Side-chain changes in a minibinder against a VWFC domain-containing protein

The starting design, an 81-residue minibinder of strands and helices, had no reliably placed pose on its target, a VWFC domain-containing protein from Cucujiformia (possibly a single domain of it). All structures and effects on binding described here came from computation, not experiment.

Target sequence: MKSVQEYFHITVSHLLLFTTVLQICNAVLETCDQSGILLYEDMGCKPSYDRAASNSRNSCPSKYDCLGLKKSSDHCFLRGKAYMLKQRVDSKLTAGLCDLGCSCQREEDKTKFKCATVNCPEWSVLEPPTGCYRKYSLDDCCYIREMCPPYENSTTCVYDGKVYKEGENFLPKNSCWRCVCQAGFRGKLEKPFCRRRSCGVQVKHQEKLQERCAPLYYKRIYRESDPLCCPVNWICSEGNEKISGQAQSTDKMCLFGQRLIRVGQKFEKTVQMPRNMTVTCECKIPPLLTCTTYVV

Starting binder sequence: MRFKLRFVIVVDDDGDDEFYRLIERAFDRFFRRLRRSGIVEPRYEPFDSRFAYVMYGDDEDILFRIFREFLREIRDYLFPR

Predicted structure:
């Protein structure tokens, strides 16, 4: 019979090995978000994977097939569907956004969505009283109630060393997930506790996508692993960009205005937003360039 | 004490009076119902393409239910089936 000490040692060794495997898997998932794949998920684009790196559940897509990356004066595009002018969008496709409704409208040689949206009460009102917090549901845009002591429910969630109360939302580090603490959460980023963030880029920026502008993201200067989730602005072609860098593939290209830029190629430019900032745009995962600028 | 719920509806501003009128009619219709009920006291301040909406009431869950019903009514006015 094994002693209690030997049994305890064997059990601890299995826990350490299991923890190491989980860290490796999370690092792979973080890599994909670092490459800006949420934008394509938000657009409902179809992913493709390299044949040579193939079969891998652990690799990021090598490119996406997207609708709406060319000018159209008579259709809008949303999550893989085309909408005619004045057509009401399917409310299922705007789920997770704060939109009441949108319709497709013409804007010169392009189209855009015209929407009515809700600014939630908590975005522009006073902080909760001391000791109180706002309870969210993953399916609602706005908070659903204010929670104050004594708390009726003692449920807590632990993620990445932080403790959350029942109904608190949080953004897991190095990912493009959004979570709400609920009973049964075991630290795993999955439904019904978490979902991929909703950026609404086709709703808000249809015309930029039709012009093949590139999404711009902030990165913190100390945080090279920051995820690229929802763009903060767009960089559009002026025709004068000086392309540099070694092409990694002759077959895979990003669209940027009327230009084609190969995977691995990049450019820099200075833009004012609101101060002068250096922006680096690179073809990482087609069909769009990915632009970043460093902030403190 | 009374609870206060404030929110803003923003309509994309491109000079389209149709959305503004539809929202304004929805506010008028819904606010008349609320005032007659006596359950809440509604106030609003239309400005350009924005509508600030405030309700006062004694029950927070009722205020949020009314808020969701109002959002549904706005949707039905702007985007009829």
């Amino acid at each position: 019979m094994k002693s209690v000490q030997e049994y305890f040692h064997i059990t601890v060794s299995h826990l350490l090995l299991f923890t190491t495997v989980l860290q490796i898997c999370n690092a792979v998932l973080e890599t994909c978000d670092q490459s800006g794949i949420l934008l394509y998920e938000d657009m409902g684009c179809k992913p493709s994977y390299d044949r040579a790196a193939s079969n891998s559940r652990n690799s990021c897509p090598s490119k996406y097939d997207c609708l709406g990356l060319k000018k159209s004066s008579d259709h809008c595009f949303l999550r893989g569907k085309a909408y005619m002018l004045k057509q009401r969008v399917d409310s299922k496709l705007t789920a997770g956004l704060c939109d009441l409704g949108c319709s497709c409208q013409r804007e010169e040689d392009k189209t855009k969505f015209k929407c009515a949206t809700v600014n939630c009460p908590e975005w522009s009102v006073l902080e909760p009283p001391t000791g109180c917090y706002r309870k969210y549901s993953l399916d609602d845009c706005c908070y659903i109630r204010e929670m104050c002591p004594p708390y009726e429910n003692s449920t807590t969630c632990v993620y990445d060393g932080k403790v959350y109360k029942e109904g608190e939302n949080f953004l897991p580090k190095n990912s493009c997930w959004r979570c709400v603490c609920q009973a049964g959460f075991r630290g795993k980023l999955e439904k019904p506790f978490c979902r991929r963030r909703s950026c609404g880029v086709q709703v808000k920026h249809q015309e930029k996508l039709q012009e093949r502008c590139a999404p711009l993201y902030y990165k913190r200067i100390y945080r090279e692993s920051d995820p690229l989730c929802c763009p903060v602005n767009w960089i559009c072609s002026e025709g004068n960009e000086k392309i540099s860098g070694q092409a990694q593939s002759t077959d895979k290209m990003c669209l940027f205005g009327q230009r084609l830029i190969r995977v691995g190629q990049k450019f820099e430019k200075t833009v004012q937003m609101p101060r002068n900032m250096t922006v680096t745009c690179e073809c990482k995962i087609p069909p769009l360039l990915t632009c970043t600028t460093y902030v403190v | 004490m009374r609870f206060k719920l404030r929110f803003v509806i923003v309509v994309d501003d491109d000079g389209d009076d149709e959305f503004y009128r539809l929202i304004e009619r929805a506010f008028d219709r819904f606010f008349r119902r609320l005032r007659r009920s006596g359950i809440v006291e509604p106030r609003y301040e239309p400005f350009d393409s924005r509508f600030a909406y405030v309700m006062y009431g004694d029950d927070e869950d009722i205020l949020f239910r009314i808020f969701r019903e109002f959002l549904r009514e706005i949707r039905d006015y702007l985007f009829p089936r």

Each mutant was made from, and compared with, the baseline, meaning the best design up to that point.

1. The mutant R6E/D14Q/R75N underperformed the starting design in silico. Its changes lay in the first strand, a loop and the second helix, respectively. Neither design docked convincingly, so no contacts explained the difference.

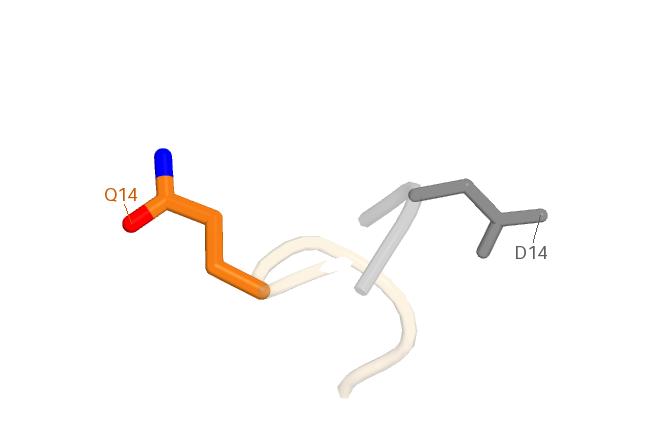
D14Q, with the old binder overlaid on the new pose, the old side chain gray and the new orange; target residues, elsewhere blue, are too distant to appear. Only one of the repeated predictions is pictured each time, with dashes for its possible hydrogen bonds; the description keeps to bonds found in a majority of the models.

2. Two loop changes, D12I and P80Q, were together predicted to be deleterious. They removed a charge and a backbone constraint, but the pose remained uncertain and offered no explanation.

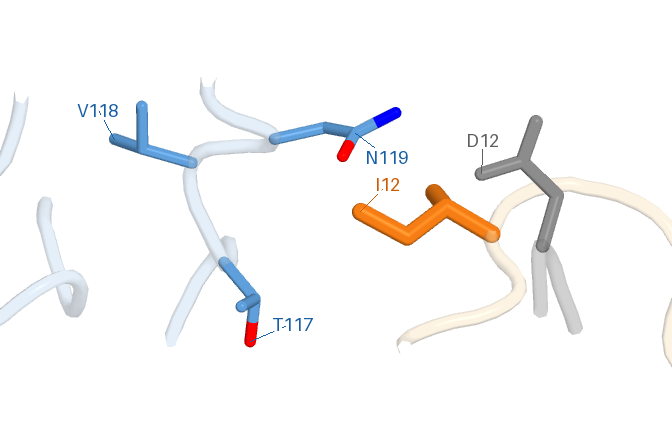
D12I near target Thr117, Val118 and Asn119, with the old binder overlaid on the new pose.

3. R6P with V8A, both in the first strand, was computed to be favorable and became the baseline. A defined pose emerged, in which binder Ala8 hydrogen-bonded backbone to backbone with target Asn119, while Pro6 grazed target Pro121 and Val125. Smaller side chains may have let the strands pair, although neither change was tested alone.

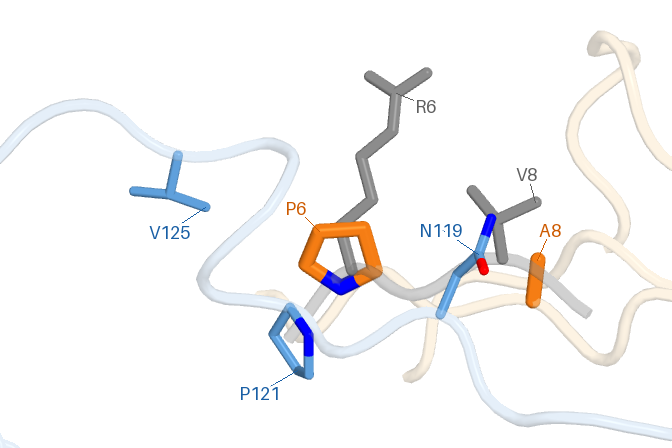
V8A and R6P beside target Asn119, Pro121 and Val125.

4. F67M, in the second helix, was computed to be unfavorable. Binder Phe67 had rested against target Pro121 and Cys142, and with methionine the pose became uncertain. This nonpolar patch probably suited a rigid ring better than a flexible chain.

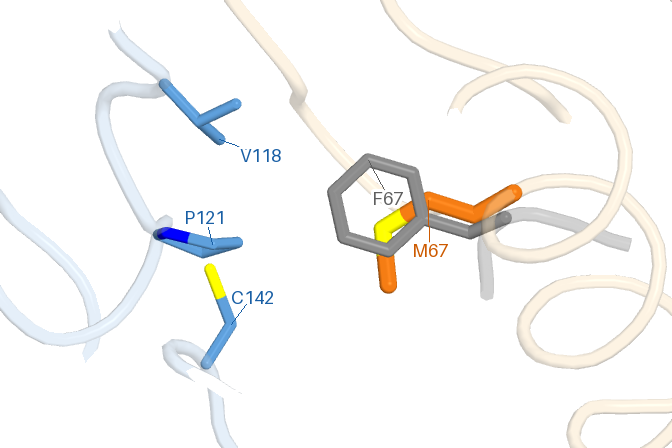
F67M with target Val118, Pro121 and Cys142.

5. A52D, F64H and R75K jointly outperformed the baseline in silico and were retained. In the second helix, binder Lys75 stayed against target Leu100 but traded arginine's hydrogen bond to the target Asp99 backbone for bonds to Thr94. His64, like the phenylalanine before it, lay against target Tyr143, Ile144 and Arg145, while position 52, in the third strand, remained without stable contact. Elsewhere, binder Arg72 gained a salt bridge to target Asp140, and Leu71 left target Leu100. No single change could be credited.

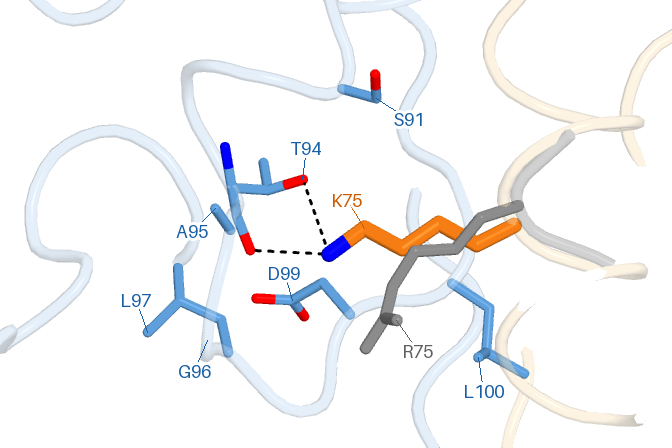
R75K among target residues including Thr94, Asp99 and Leu100.

6. The combination I9S/D12L/K75M was predicted to be strongly deleterious. In the binder's first strand, Ile9 had covered target Leu100, Ala116 and Val118; loop residue Asp12 had touched target Lys114 and bonded to the Cys115 backbone; and Lys75 had bonded to target Thr94. The mutant had no dependable pose, plausibly because a nonpolar contact became polar while polar ones became nonpolar.

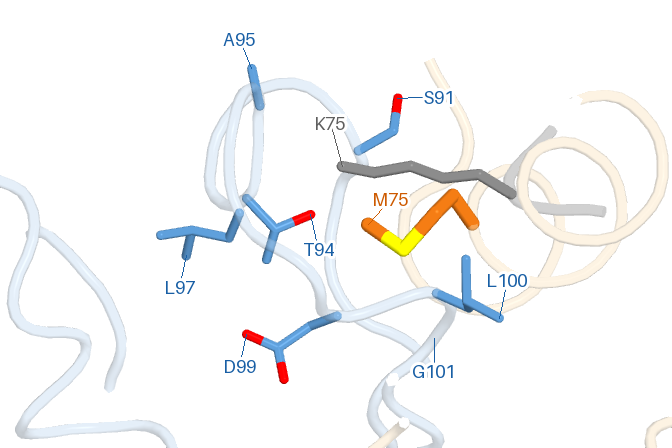
K75M near target Thr94, Leu97 and Leu100, with the mutant overlaid on the earlier pose.

7. R68Q, R72A and K75Q, all in the second helix, were together predicted to be neutral and were not kept. The binder's arginine contacts with target Ile144 and Asp140 disappeared, whereas Gln75 touched target Leu100 and bonded to its backbone. Other contacts formed at target Asn119, Pro121 and Trp123 and lapsed at Arg88, Lys114 and Ala116, so gains may have offset losses.

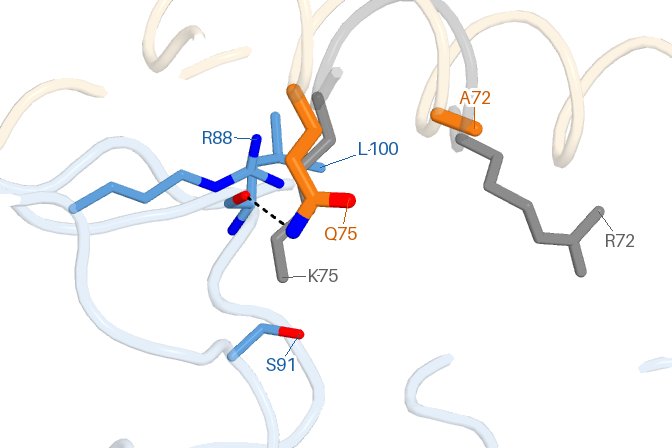
K75Q and R72A with target Arg88, Ser91 and Leu100, the old binder overlaid on the new pose.

8. L5A underperformed the baseline by a wide margin in silico. Binder Leu5, in the first strand, had leaned on target Pro121, and shortening it left no well-defined pose. This suggested that its nonpolar bulk helped anchor the strand.

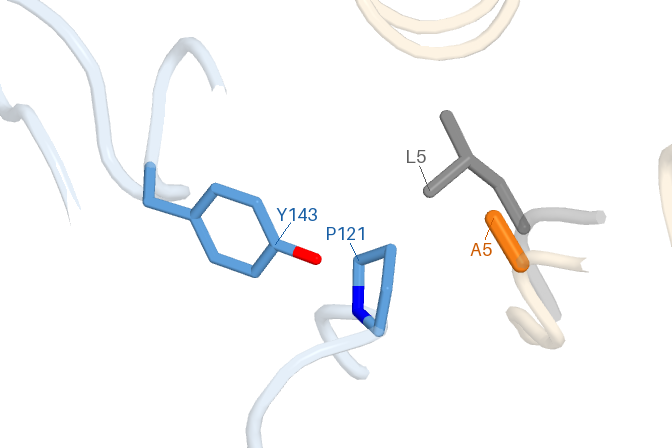
L5A beside target Pro121 and Tyr143.

9. Combining P6A, D13E and I74N was computed to be unfavorable. Binder Pro6 had only brushed the target around Pro121, as had loop residue Asp13 at target Lys114, whereas Ile74, in the second helix, had packed against target Leu100. The mutant could not be placed reliably. A polar amide facing leucine was one plausible cause, although it was not isolated.

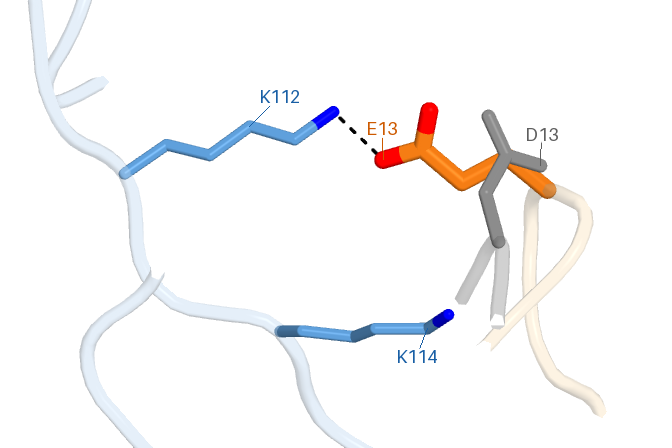
D13E with target Lys112 and Lys114.

10. E60K was predicted to be beneficial and entered the baseline. Binder Glu60, in the second helix, had held a negative charge near target Glu146, whereas lysine lay against that residue and formed a salt bridge. Turning repulsion into attraction was the likely explanation. Binder Pro6 also settled against target Ser124.

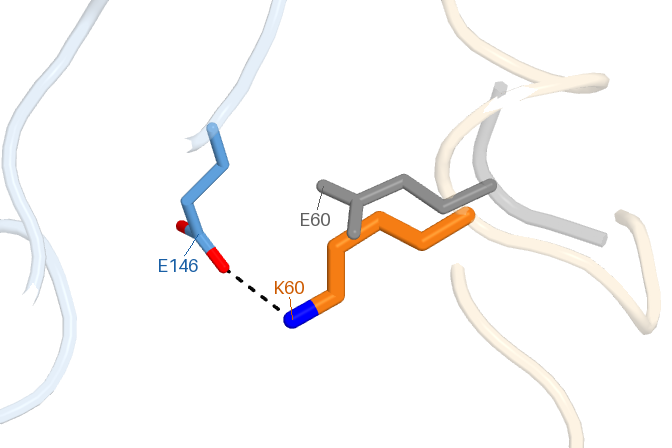
E60K and target Glu146.

11. The mutant E18D/L22A/F79L outperformed the baseline in silico and replaced it. In the binder's first helix, Asp18 and Ala22 only grazed target Arg88, against which Leu22 had packed. In the terminal loop, Phe79 had spanned target Arg88, Val89 and Leu100 to Cys102, while Leu79 met target Asp90 instead. Binder Asp12, Asp61 and Pro80 gained packing with target Cys115, Arg145 and Arg88, respectively, although Lys60 lost its packing with target Glu146. The smaller side chains may collectively have let the interface resettle.

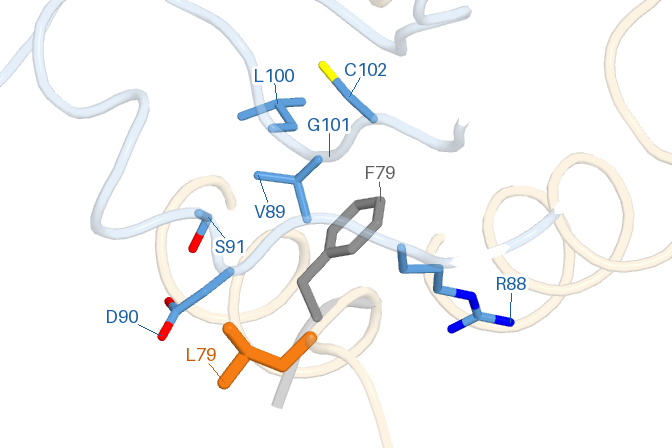
F79L among target residues including Arg88, Asp90 and Leu100.

12. The loop change G15K was computed to be unfavorable. Glycine had lightly touched target Lys114, whereas lysine found no lasting partner, and binder Ile23 and Asp61 lost their packing against target Ala116 and Arg145. Charge repulsion or reduced loop flexibility could have been responsible.

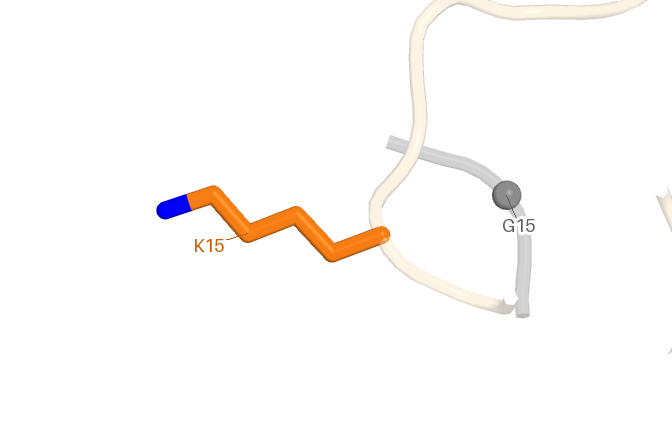
G15K, with the old binder overlaid on the new pose and no target residue near enough to draw.

13. M55L, in the third strand, was predicted to be beneficial and was carried forward. Neither side chain made persistent contact with the target, but binder Pro6 gained packing against target Pro121, and the Tyr77 backbone bonded to target Arg88. The effect was presumably indirect, perhaps through the binder's internal packing.

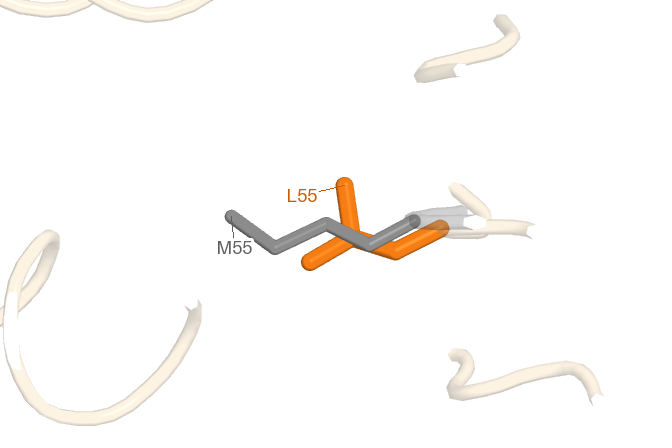
M55L, with no target residue close enough to show.

14. P80N underperformed in silico. In the binder's terminal loop, Pro80 had lain against target Arg88, Val89 and Asp90, whereas asparagine held no stable contact. Binder Leu78 left target Leu100 and Gly101 and took over Tyr77's backbone bond to target Arg88. New packing of binder Phe19 against target Arg88 and Ser103 apparently did not compensate, suggesting that proline's ring had both supplied contact and steadied the loop.

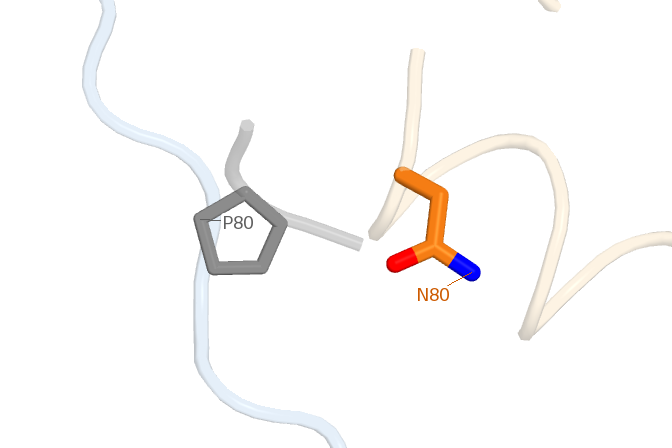
P80N, with the old binder overlaid on the new pose and no target residue within drawing range.

The best design was mutant 13, which far outperformed the starting design in silico and had a confidently modelled interface. It carried R6P, V8A, E18D, L22A, A52D, M55L, E60K, F64H, R75K and F79L.

Final binder sequence: MRFKLPFAIVVDDDGDDDFYRAIERAFDRFFRRLRRSGIVEPRYEPFDSRFDYVLYGDDKDILHRIFREFLREIKDYLLPR

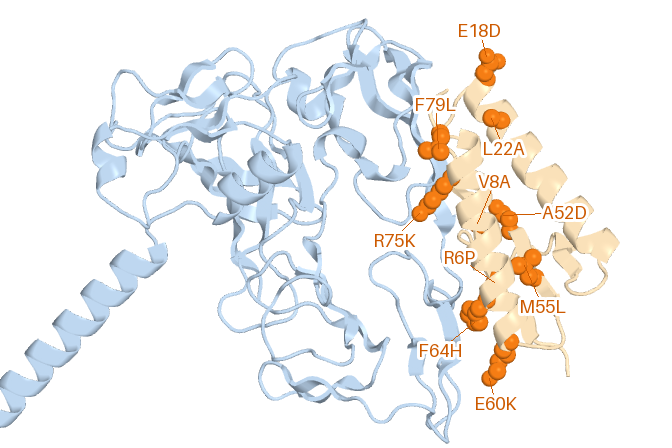
The final complex, with the target pale blue, the binder pale orange and side chains differing from the start as orange spheres.

Overall, the predictions favored a binder whose backbone paired, through Ala8, Val10 and Asp12, with target Asn119, Thr117 and Cys115, possibly helped by compact residues at positions 6 and 8. Nonpolar side chains flanked this pairing: binder Leu5 and Phe67 on target Pro121, and binder Ile9, Leu71, Ile74 and Leu78 around target Leu100. The models also favored a positive charge at binder position 60 opposite target Glu146, leucine at 55 and proline at 80, while the basic residues at 68, 72 and 75 could be replaced together without evident cost. They argued against shortening Leu5, exchanging the ring of Phe67 or Pro80 for a flexible chain, and putting lysine at 15. Less certainly, because those changes came in combinations, they disfavored polar residues at 9 and 74 and bulky nonpolar ones at 12.